Q: What surface of the target does this binder cover?

A: It covers a largely helical face of the derepression protein from Enterobacteriaceae, where arginines and acidic side chains lie beside aromatic and aliphatic ones.

Q: The target sequence is: MANRKQRQRRAQADRIHTQTEINRRLHRAHSLALFLPSDLHRLPYGPMPLWLPSVLDYIADDIGDIQRLLNQPAHTR

The starting binder, an antibody Fv, is: VH: EVQLQQSGTVLARPGTSVKMSCKASGYTFTDHRIHWVKQRPGQGLEWIGSIKPENGFTNYKQKFKGKAKLTAVTSASTAYMEVNSLTNEDSAVYYCTRRYRSGYLDYWGQGTLVTVSA VL: DIQMTQTTSSLSASLGDRVTIGCRASQDVFGELNWYQQKPDGAVRLLIYYASYLASGVPSRFSGSGSGTHFSLTISNLEQEDIGTYFCHQDFSFLFTFGSGTKLEIK

The two are predicted to dock like this:
Amino acid sequence: MANRKQRQRRAQADRIHTQTEINRRLHRAHSLALFLPSDLHRLPYGPMPLWLPSVLDYIADDIGDIQRLLNQPAHTR
Amino acid sequence: EVQLQQSGTVLARPGTSVKMSCKASGYTFTDHRIHWVKQRPGQGLEWIGSIKPENGFTNYKQKFKGKAKLTAVTSASTAYMEVNSLTNEDSAVYYCTRRYRSGYLDYWGQGTLVTVSA
Amino acid sequence: DIQMTQTTSSLSASLGDRVTIGCRASQDVFGELNWYQQKPDGAVRLLIYYASYLASGVPSRFSGSGSGTHFSLTISNLEQEDIGTYFCHQDFSFLFTFGSGTKLEIK
């Protein structure tokens, strides 16, 4: 009885932690992506901004890590 | 156990270059970025840049573009930083640190002390 | 660049005290704020990530709080081993920035 309840509490804590790690990455990636159209529209016609690949890479890291977290078995997260 | 073992102290003359290493163990090297941080004596932490070992993609703080060069050798699980045209302003401890995927800087190397003197 | 400000450069406190270290960002970092401890020998470890989450192996007397642009690290029941310098760090942007640090000493 007690050991089963402790295992259940640990499993719930793992799920909450994983959801938090997913949500923070979603929030960051979404916020960065929301800023891009307005930042790009302020630029005059010309070559691609040097910072753009770095921002896209950062967003891609968050999305890739979200996918990993969603597909990970709960007890290995 | 995750470890980042950095190369030893360097005594260098102005105008020369130094290349320091950060050997990773205890994890899959290509899964996580390596970041580099500078700390001058009595000063705070200053981010230099990062490298994605999987494909070599780098980011630099603007002041370090052309000053520092980050590379990685995946077969050796080792990241490198070369600092060129050394001046007294480059005298510092340089840390490597691992960013756990897109999360946080969870493991730090012990630091490499670089002293630049005439 | 997002600037991180720690206005208190050094702090002196007694064993058992409750200590709070502040950090301010020049713009909203959407909770992407971390805290690191540097021991006197130079060793650095992560304490808090995402403003308030305790890193693995860190004692529960450490806690973080804040949102938007204002953040704090609290150490309850100060111990001798807590001597060191504490840095805040934002990773909302790929261009990481650190606060200037707050040195904690035991008097």

How should I read the positions and outcomes?

A: H: and L: mark the binder's heavy and light chains, and residues without a prefix belong to the target. Numbering is sequential along each chain and follows no antibody scheme. All structures and outcomes here are computed, so they are plausible but have not been checked by measurement.

Q: What does L:Y53F, in CDR-L2, do?

A: It is computed to be neutral. L:Tyr53 rests against Thr20, and phenylalanine does the same without the hydroxyl. Nearby, the framework residue L:Tyr49 loses a hydrogen bond to Glu21 at no evident cost. The starting design stays.

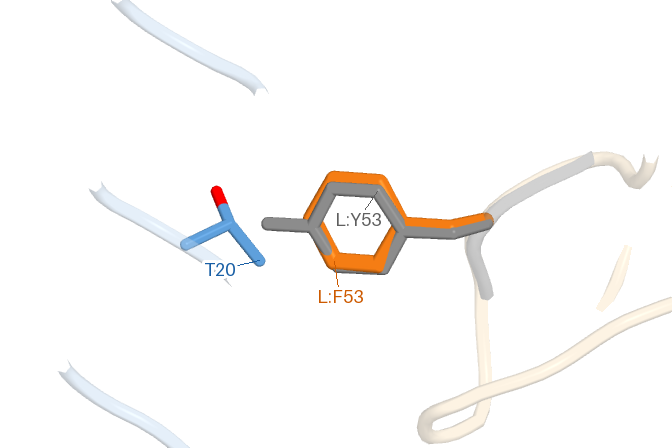
L:Y53F beside Thr20, with the old side chain in gray, the new one in orange and the target residue in blue. Each close-up shows one of several predicted models, with close polar atoms joined by dashes; the discussion ignores those that don't recur across predictions.

Q: And L:Y53V at the same position?

A: Predicted binding is again about the same. Valine makes no lasting contact with the target, while L:Glu32 gains contact with Arg24. The ring's contact with Thr20 seems dispensable in this setting, and the replacement is not kept.

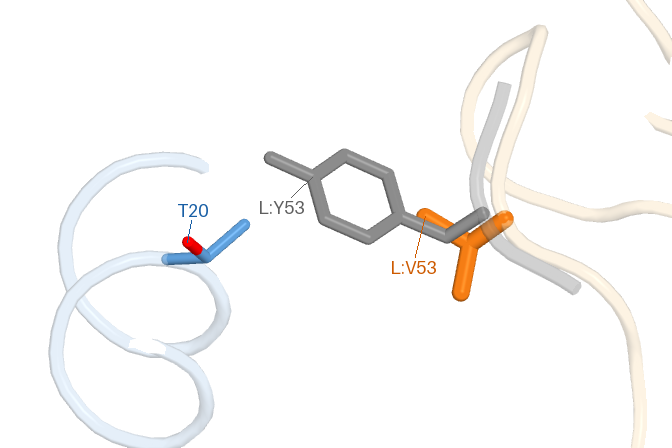
L:Y53V, shown with Thr20.

Q: How does L:F94G, in CDR-L3, fare?

A: It is expected to bind about as well as the start, which is retained. L:Phe94 lies against Ser54, Val55 and Tyr58, whereas glycine only grazes Ser54 and Tyr58. H:Lys52 also loses its salt bridge to Asp61. New contacts may compensate: H:Asn59 hydrogen-bonds to Asp57, and H:Gln62 reaches Leu50.

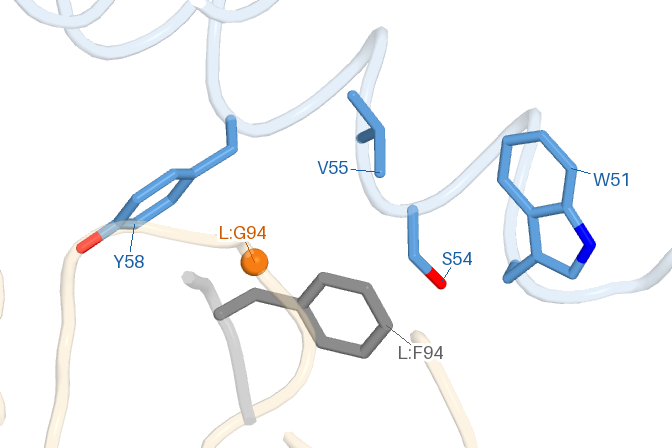
L:F94G with Trp51, Ser54, Val55 and Tyr58.

Q: What about H:S102K/L:Y50D, in CDR-H3 and CDR-L2?

A: The pair is computed to be strongly unfavorable and is dropped. H:Ser102 hydrogen-bonds to Arg25, Asp62 and Asp65, and L:Tyr50 covers Thr20 and Arg24. The new design cannot be placed reliably on the target, so its contacts are unknown. Lysine may crowd the serine's polar niche, and aspartate lacks the ring's broad surface, but neither can be blamed separately.

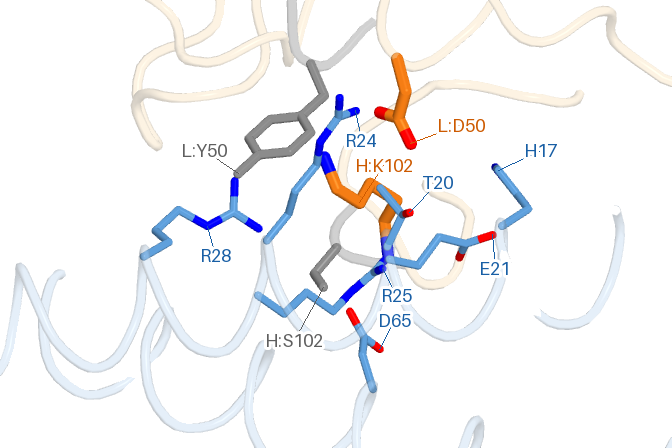
H:S102K/L:Y50D among His17, Thr20, Glu21, Arg24, Arg25, Arg28 and Asp65.

Q: What happens with H:R33Q/L:F94Y, in CDR-H1 and CDR-L3?

A: This design is expected to be a stronger binder and becomes the best design so far. The salt bridges from H:Arg33 to Asp57 and Asp61 give way to a glutamine hydrogen bond to Asp61. L:Tyr94 keeps the ring against Ser54, Val55 and Tyr58. Elsewhere, H:Arg99 forms a salt bridge with Asp61 and L:Glu32 with Arg25, while H:Ser102 loses its hydrogen bonds to Arg25 and Asp62. The charges may be better paired overall, though the gain cannot be assigned to either replacement. Both are carried forward.

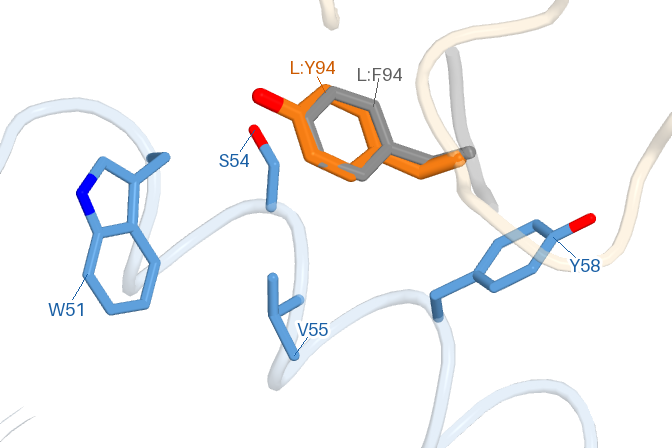
L:F94Y beside Trp51, Ser54, Val55 and Tyr58.

Q: From there, what does L:E32Y/L:Y94L do, in CDR-L1 and CDR-L3?

A: A much weaker binder is expected, and neither replacement is kept. L:Glu32 forms salt bridges with Arg25 and Arg28, which a neutral tyrosine cannot make, and leucine removes the ring beside Ser54, Val55 and Tyr58. Either loss could matter, but there is no trustworthy bound arrangement in which to inspect them.

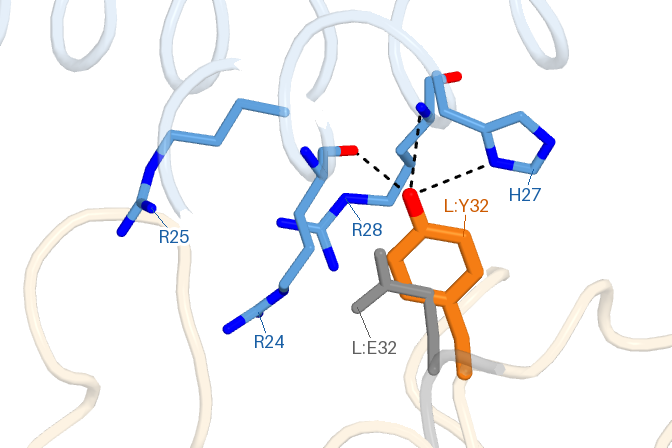
L:E32Y with Arg24, Arg25, His27 and Arg28.

Q: How about L:F96L, in CDR-L3?

A: That is computed to be unfavorable, so L:Phe96 stays. Its ring presses against Tyr58, which leucine hardly reaches, and the salt bridge from H:Arg99 to Asp61 also disappears. Being hydrophobic is apparently not enough here; the reach and flat face of the ring probably matter.

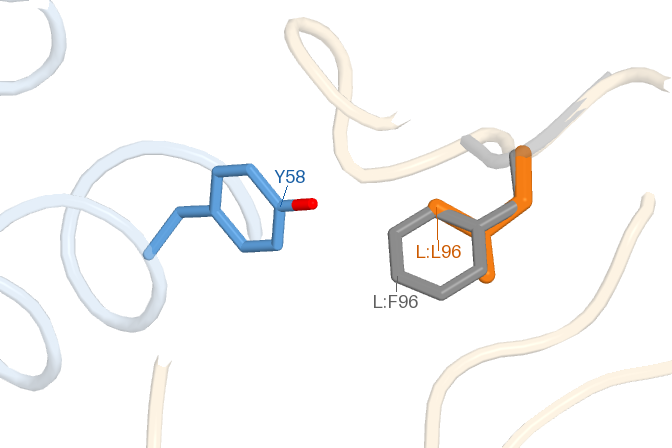
L:F96L next to Tyr58.

Q: What is the outcome of L:Y94H?

A: The design is expected to be a weaker binder, and tyrosine is retained. Histidine meets Ser54, Val55 and Tyr58 just as tyrosine does, so the local contacts do not explain the result. Farther away, L:Phe30 loses Phe35 and L:Tyr50 loses Arg25, which may reflect a shift in how the binder sits.

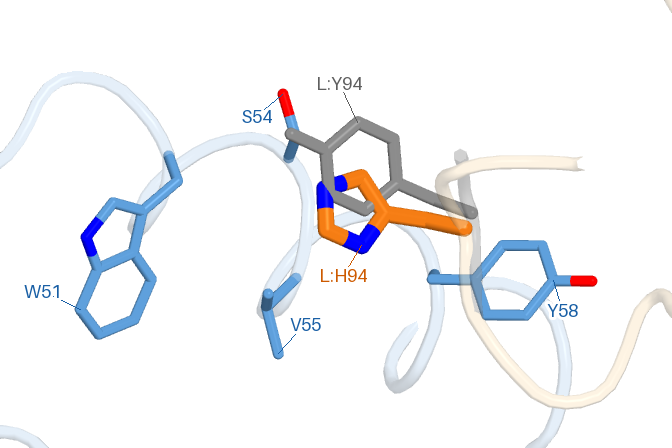
L:Y94H with Trp51, Ser54, Val55 and Tyr58.

Q: And L:Y50W, in CDR-L2?

A: It is computed to be favorable and joins the best design so far. Before the replacement, L:Tyr50 hydrogen-bonds to Glu21 and Arg25 and lies against them and Arg24. Tryptophan gives up those bonds and spreads across His17, Thr20, Glu21 and Arg24. Around it, Arg24 gains a salt bridge with L:Glu32 and a hydrogen bond to the L:Gly31 backbone while parting from L:Tyr53, and L:Tyr49 hydrogen-bonds to His17. The larger ring probably suits this site because it spans successive helical turns.

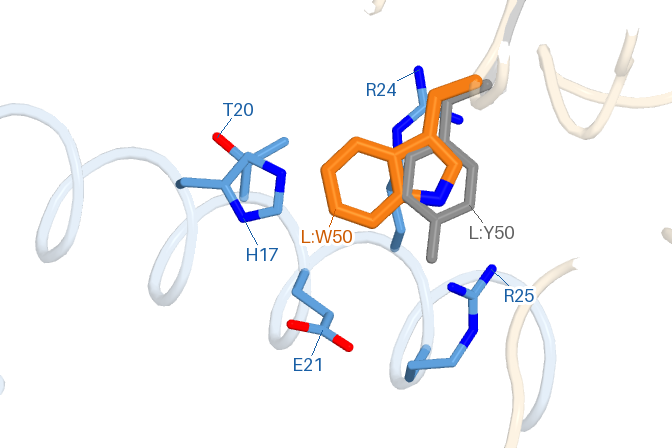
L:Y50W beside His17, Thr20, Glu21, Arg24 and Arg25.

Q: What follows from H:K52L/L:Y94S, in CDR-H2 and CDR-L3?

A: This design is expected to be a far weaker binder and is set aside. H:Lys52 pairs with Asp57 and Asp61, and L:Tyr94 now contacts Trp51 as well as Ser54, Val55 and Tyr58. The variant has no dependable placement. Losing a complementary charge together with a broad ring is a plausible cause, with the share of each unknown.

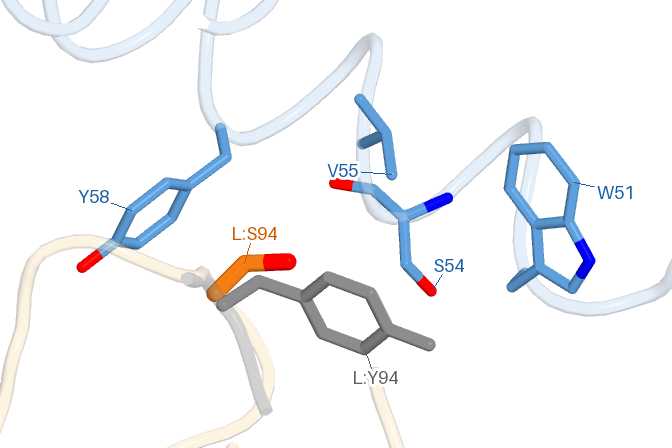
L:Y94S laid onto the earlier design's pose, with Trp51, Ser54, Val55 and Tyr58.

Q: What about L:D91W/L:Y94T, both in CDR-L3?

A: Together they are computed to be highly unfavorable, and neither is adopted. L:Asp91 makes backbone hydrogen bonds with Arg28 and Tyr58, and L:Tyr94 covers the adjoining patch. How the variant would sit is uncertain. Tryptophan may be too bulky for the loop to hold its place, and threonine offers much less surface than tyrosine.

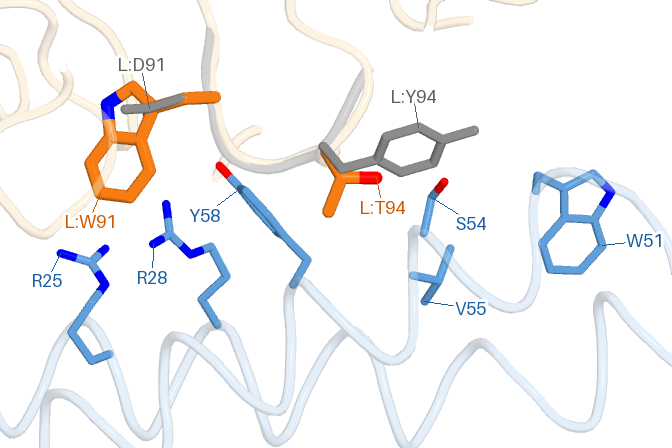
L:D91W/L:Y94T superimposed on the earlier design's pose, with Arg25, Arg28, Trp51, Ser54, Val55 and Tyr58.

Q: How does L:Y53N turn out?

A: A weaker binder is expected, so tyrosine stays. In the best design so far, L:Tyr53 leans on His17, while asparagine finds no stable partner. Valine's loss of contact is tolerated in the starting design, but there the ring meets Thr20. The position may matter more beside L:Trp50, or polar asparagine may simply suit it less than valine.

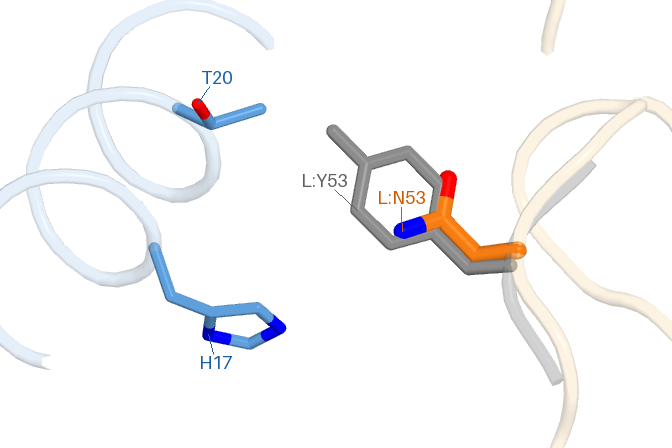
L:Y53N near His17 and Thr20.

Q: What does H:S102N/L:F96N do, in CDR-H3 and CDR-L3?

A: It is computed to be very unfavorable and is discarded. H:Ser102 sits against Asp61 and Asp65, with a hydrogen bond to Asp65 and a backbone one to Arg28. Asparagine instead engages Glu21 and Arg25, which suggests that it does not fit the serine's site. Meanwhile L:Asn96 only brushes Tyr58, where phenylalanine makes close contact. Either change could account for the drop.

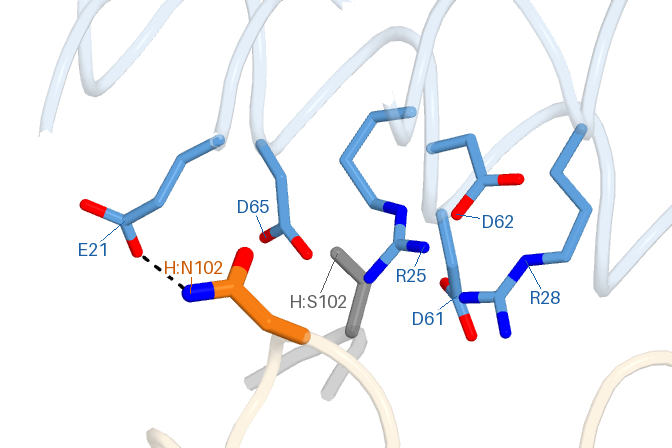
H:S102N with Glu21, Arg25, Arg28, Asp61, Asp62 and Asp65.

Q: And L:W50F?

A: The design is expected to be a much weaker binder, so L:Trp50 remains. Of the stretch formed by His17, Thr20, Glu21 and Arg24, phenylalanine holds only Arg24, and L:Tyr53 also loses His17. Phenylalanine has neither tryptophan's area nor tyrosine's hydrogen-bonding hydroxyl, which may be why an apparently conservative replacement costs so much.

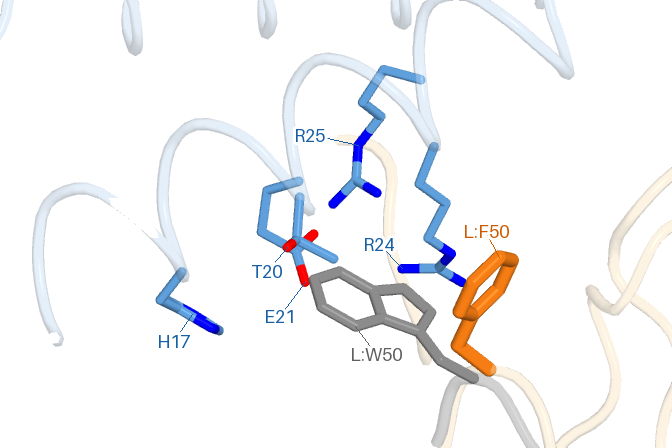
L:W50F beside His17, Thr20, Glu21, Arg24 and Arg25.

Q: What is the effect of L:F30Y, in CDR-L1?

A: No real change in binding is predicted, and L:Phe30 is kept. Either ring rests on His27 and Phe35, and the added hydroxyl seems to be accommodated without contributing anything.

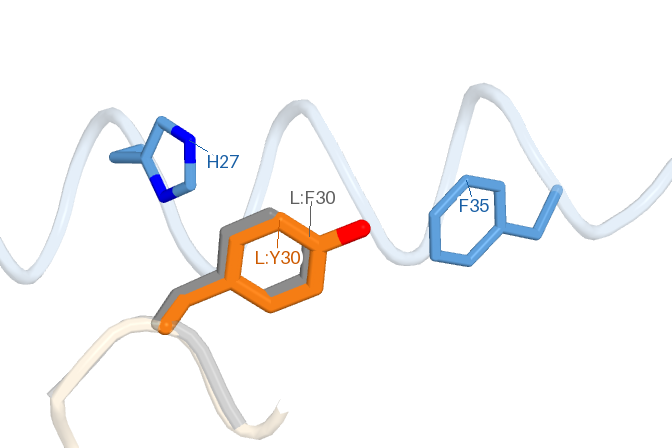
L:F30Y with His27 and Phe35.

Q: How does L:Y94L fare by itself?

A: It is computed to be unfavorable and is not carried forward. Leucine keeps Tyr58 but loses Trp51, Ser54 and Val55, suggesting that tyrosine's wider coverage is useful here. Glycine's neutral result comes from a design that still has H:Arg33 and gains other contacts, so the value of a ring may depend on its surroundings.

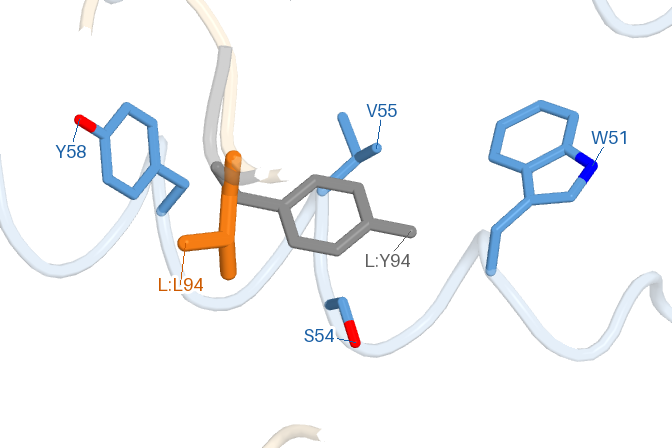
L:Y94L beside Trp51, Ser54, Val55 and Tyr58.

Q: What about L:D91N/L:F96L, within CDR-L3?

A: This design is expected to be a weaker binder, and the best design so far stands. Asparagine preserves the backbone hydrogen bonds with Arg28 and Tyr58, but leucine again scarcely meets Tyr58, and H:Arg99 loses its hold on that residue too. Since L:F96L alone is unfavorable in an earlier design, it could explain the result. The effect of removing the aspartate's charge is unresolved.

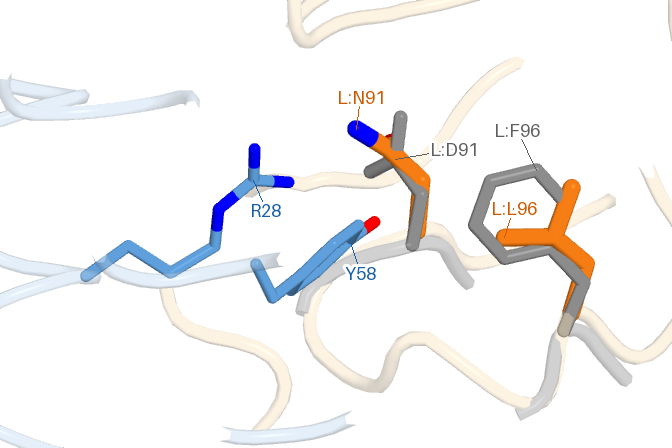
L:D91N/L:F96L with Arg28 and Tyr58.

Q: What happens with H:R99V, in CDR-H3?

A: It is computed to be about neutral, and arginine stays. H:Arg99 hydrogen-bonds to Tyr58, lies against it and pairs with Asp61, but it also sits near the positive Arg28. Valine has no persistent target contact. Relief of that repulsion, along with new contacts from H:Tyr100 and H:Arg101 to Glu21, may balance what is lost.

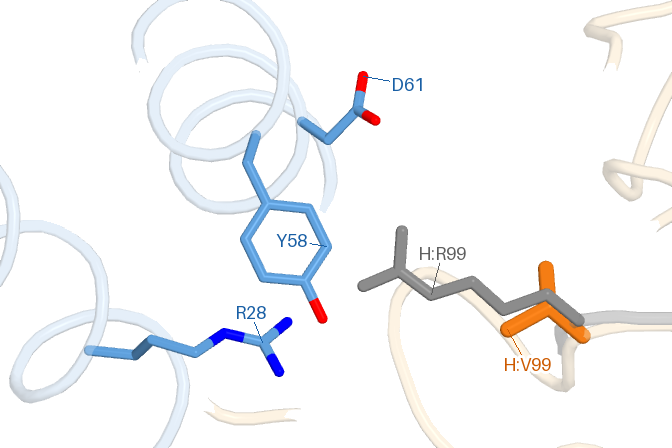
H:R99V near Arg28, Tyr58 and Asp61.

Q: Which design is best overall?

A: It is H:R33Q/L:Y50W/L:F94Y, which is expected to be a far stronger binder than the start and has a confidently predicted interface. Its sequence is: VH: EVQLQQSGTVLARPGTSVKMSCKASGYTFTDHQIHWVKQRPGQGLEWIGSIKPENGFTNYKQKFKGKAKLTAVTSASTAYMEVNSLTNEDSAVYYCTRRYRSGYLDYWGQGTLVTVSA VL: DIQMTQTTSSLSASLGDRVTIGCRASQDVFGELNWYQQKPDGAVRLLIYWASYLASGVPSRFSGSGSGTHFSLTISNLEQEDIGTYFCHQDFSYLFTFGSGTKLEIK

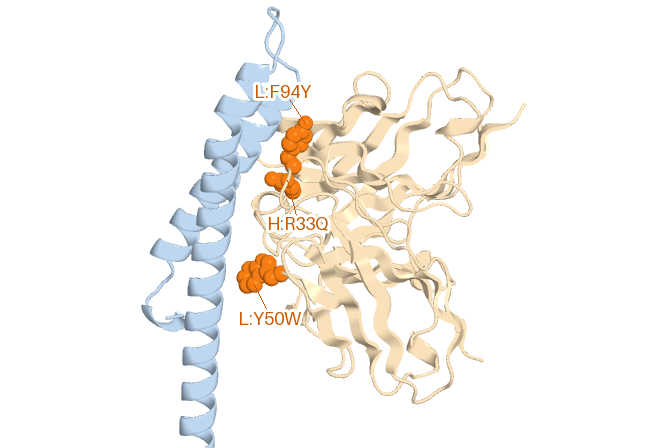
The whole final complex, with the target in pale blue, the binder in pale orange and the side chains that differ from the start as orange spheres.

Q: What does this target want from a binder?

A: The predictions favor broad aromatic side chains on two patches. Along His17, Thr20, Glu21 and Arg24, L:Trp50 gives the clearest individual gain, with L:Tyr53 alongside. Around Tyr58, they favor L:Phe96 over leucine and L:Tyr94 over histidine or leucine, although glycine can stand in for L:Phe94 in the starting design.

For the charged surface, the favored design sets L:Glu32 against Arg24, Arg25 and Arg28, H:Lys52 against Asp57 and Asp61, and neutral H:Gln33 beside Asp61. Compact, polar H:Ser102 and L:Asp91 supply further hydrogen bonds. These preferences are less certain, because they all come from paired replacements. There is more latitude at L:Phe30, which accepts tyrosine, and at H:Arg99, which accepts valine.

The predictions argue against shrinking the rings on either patch in the final design, especially L:Trp50. They also strongly disfavor combining the loss of a ring with the removal of a complementary charge or with added bulk at H:Ser102 or L:Asp91.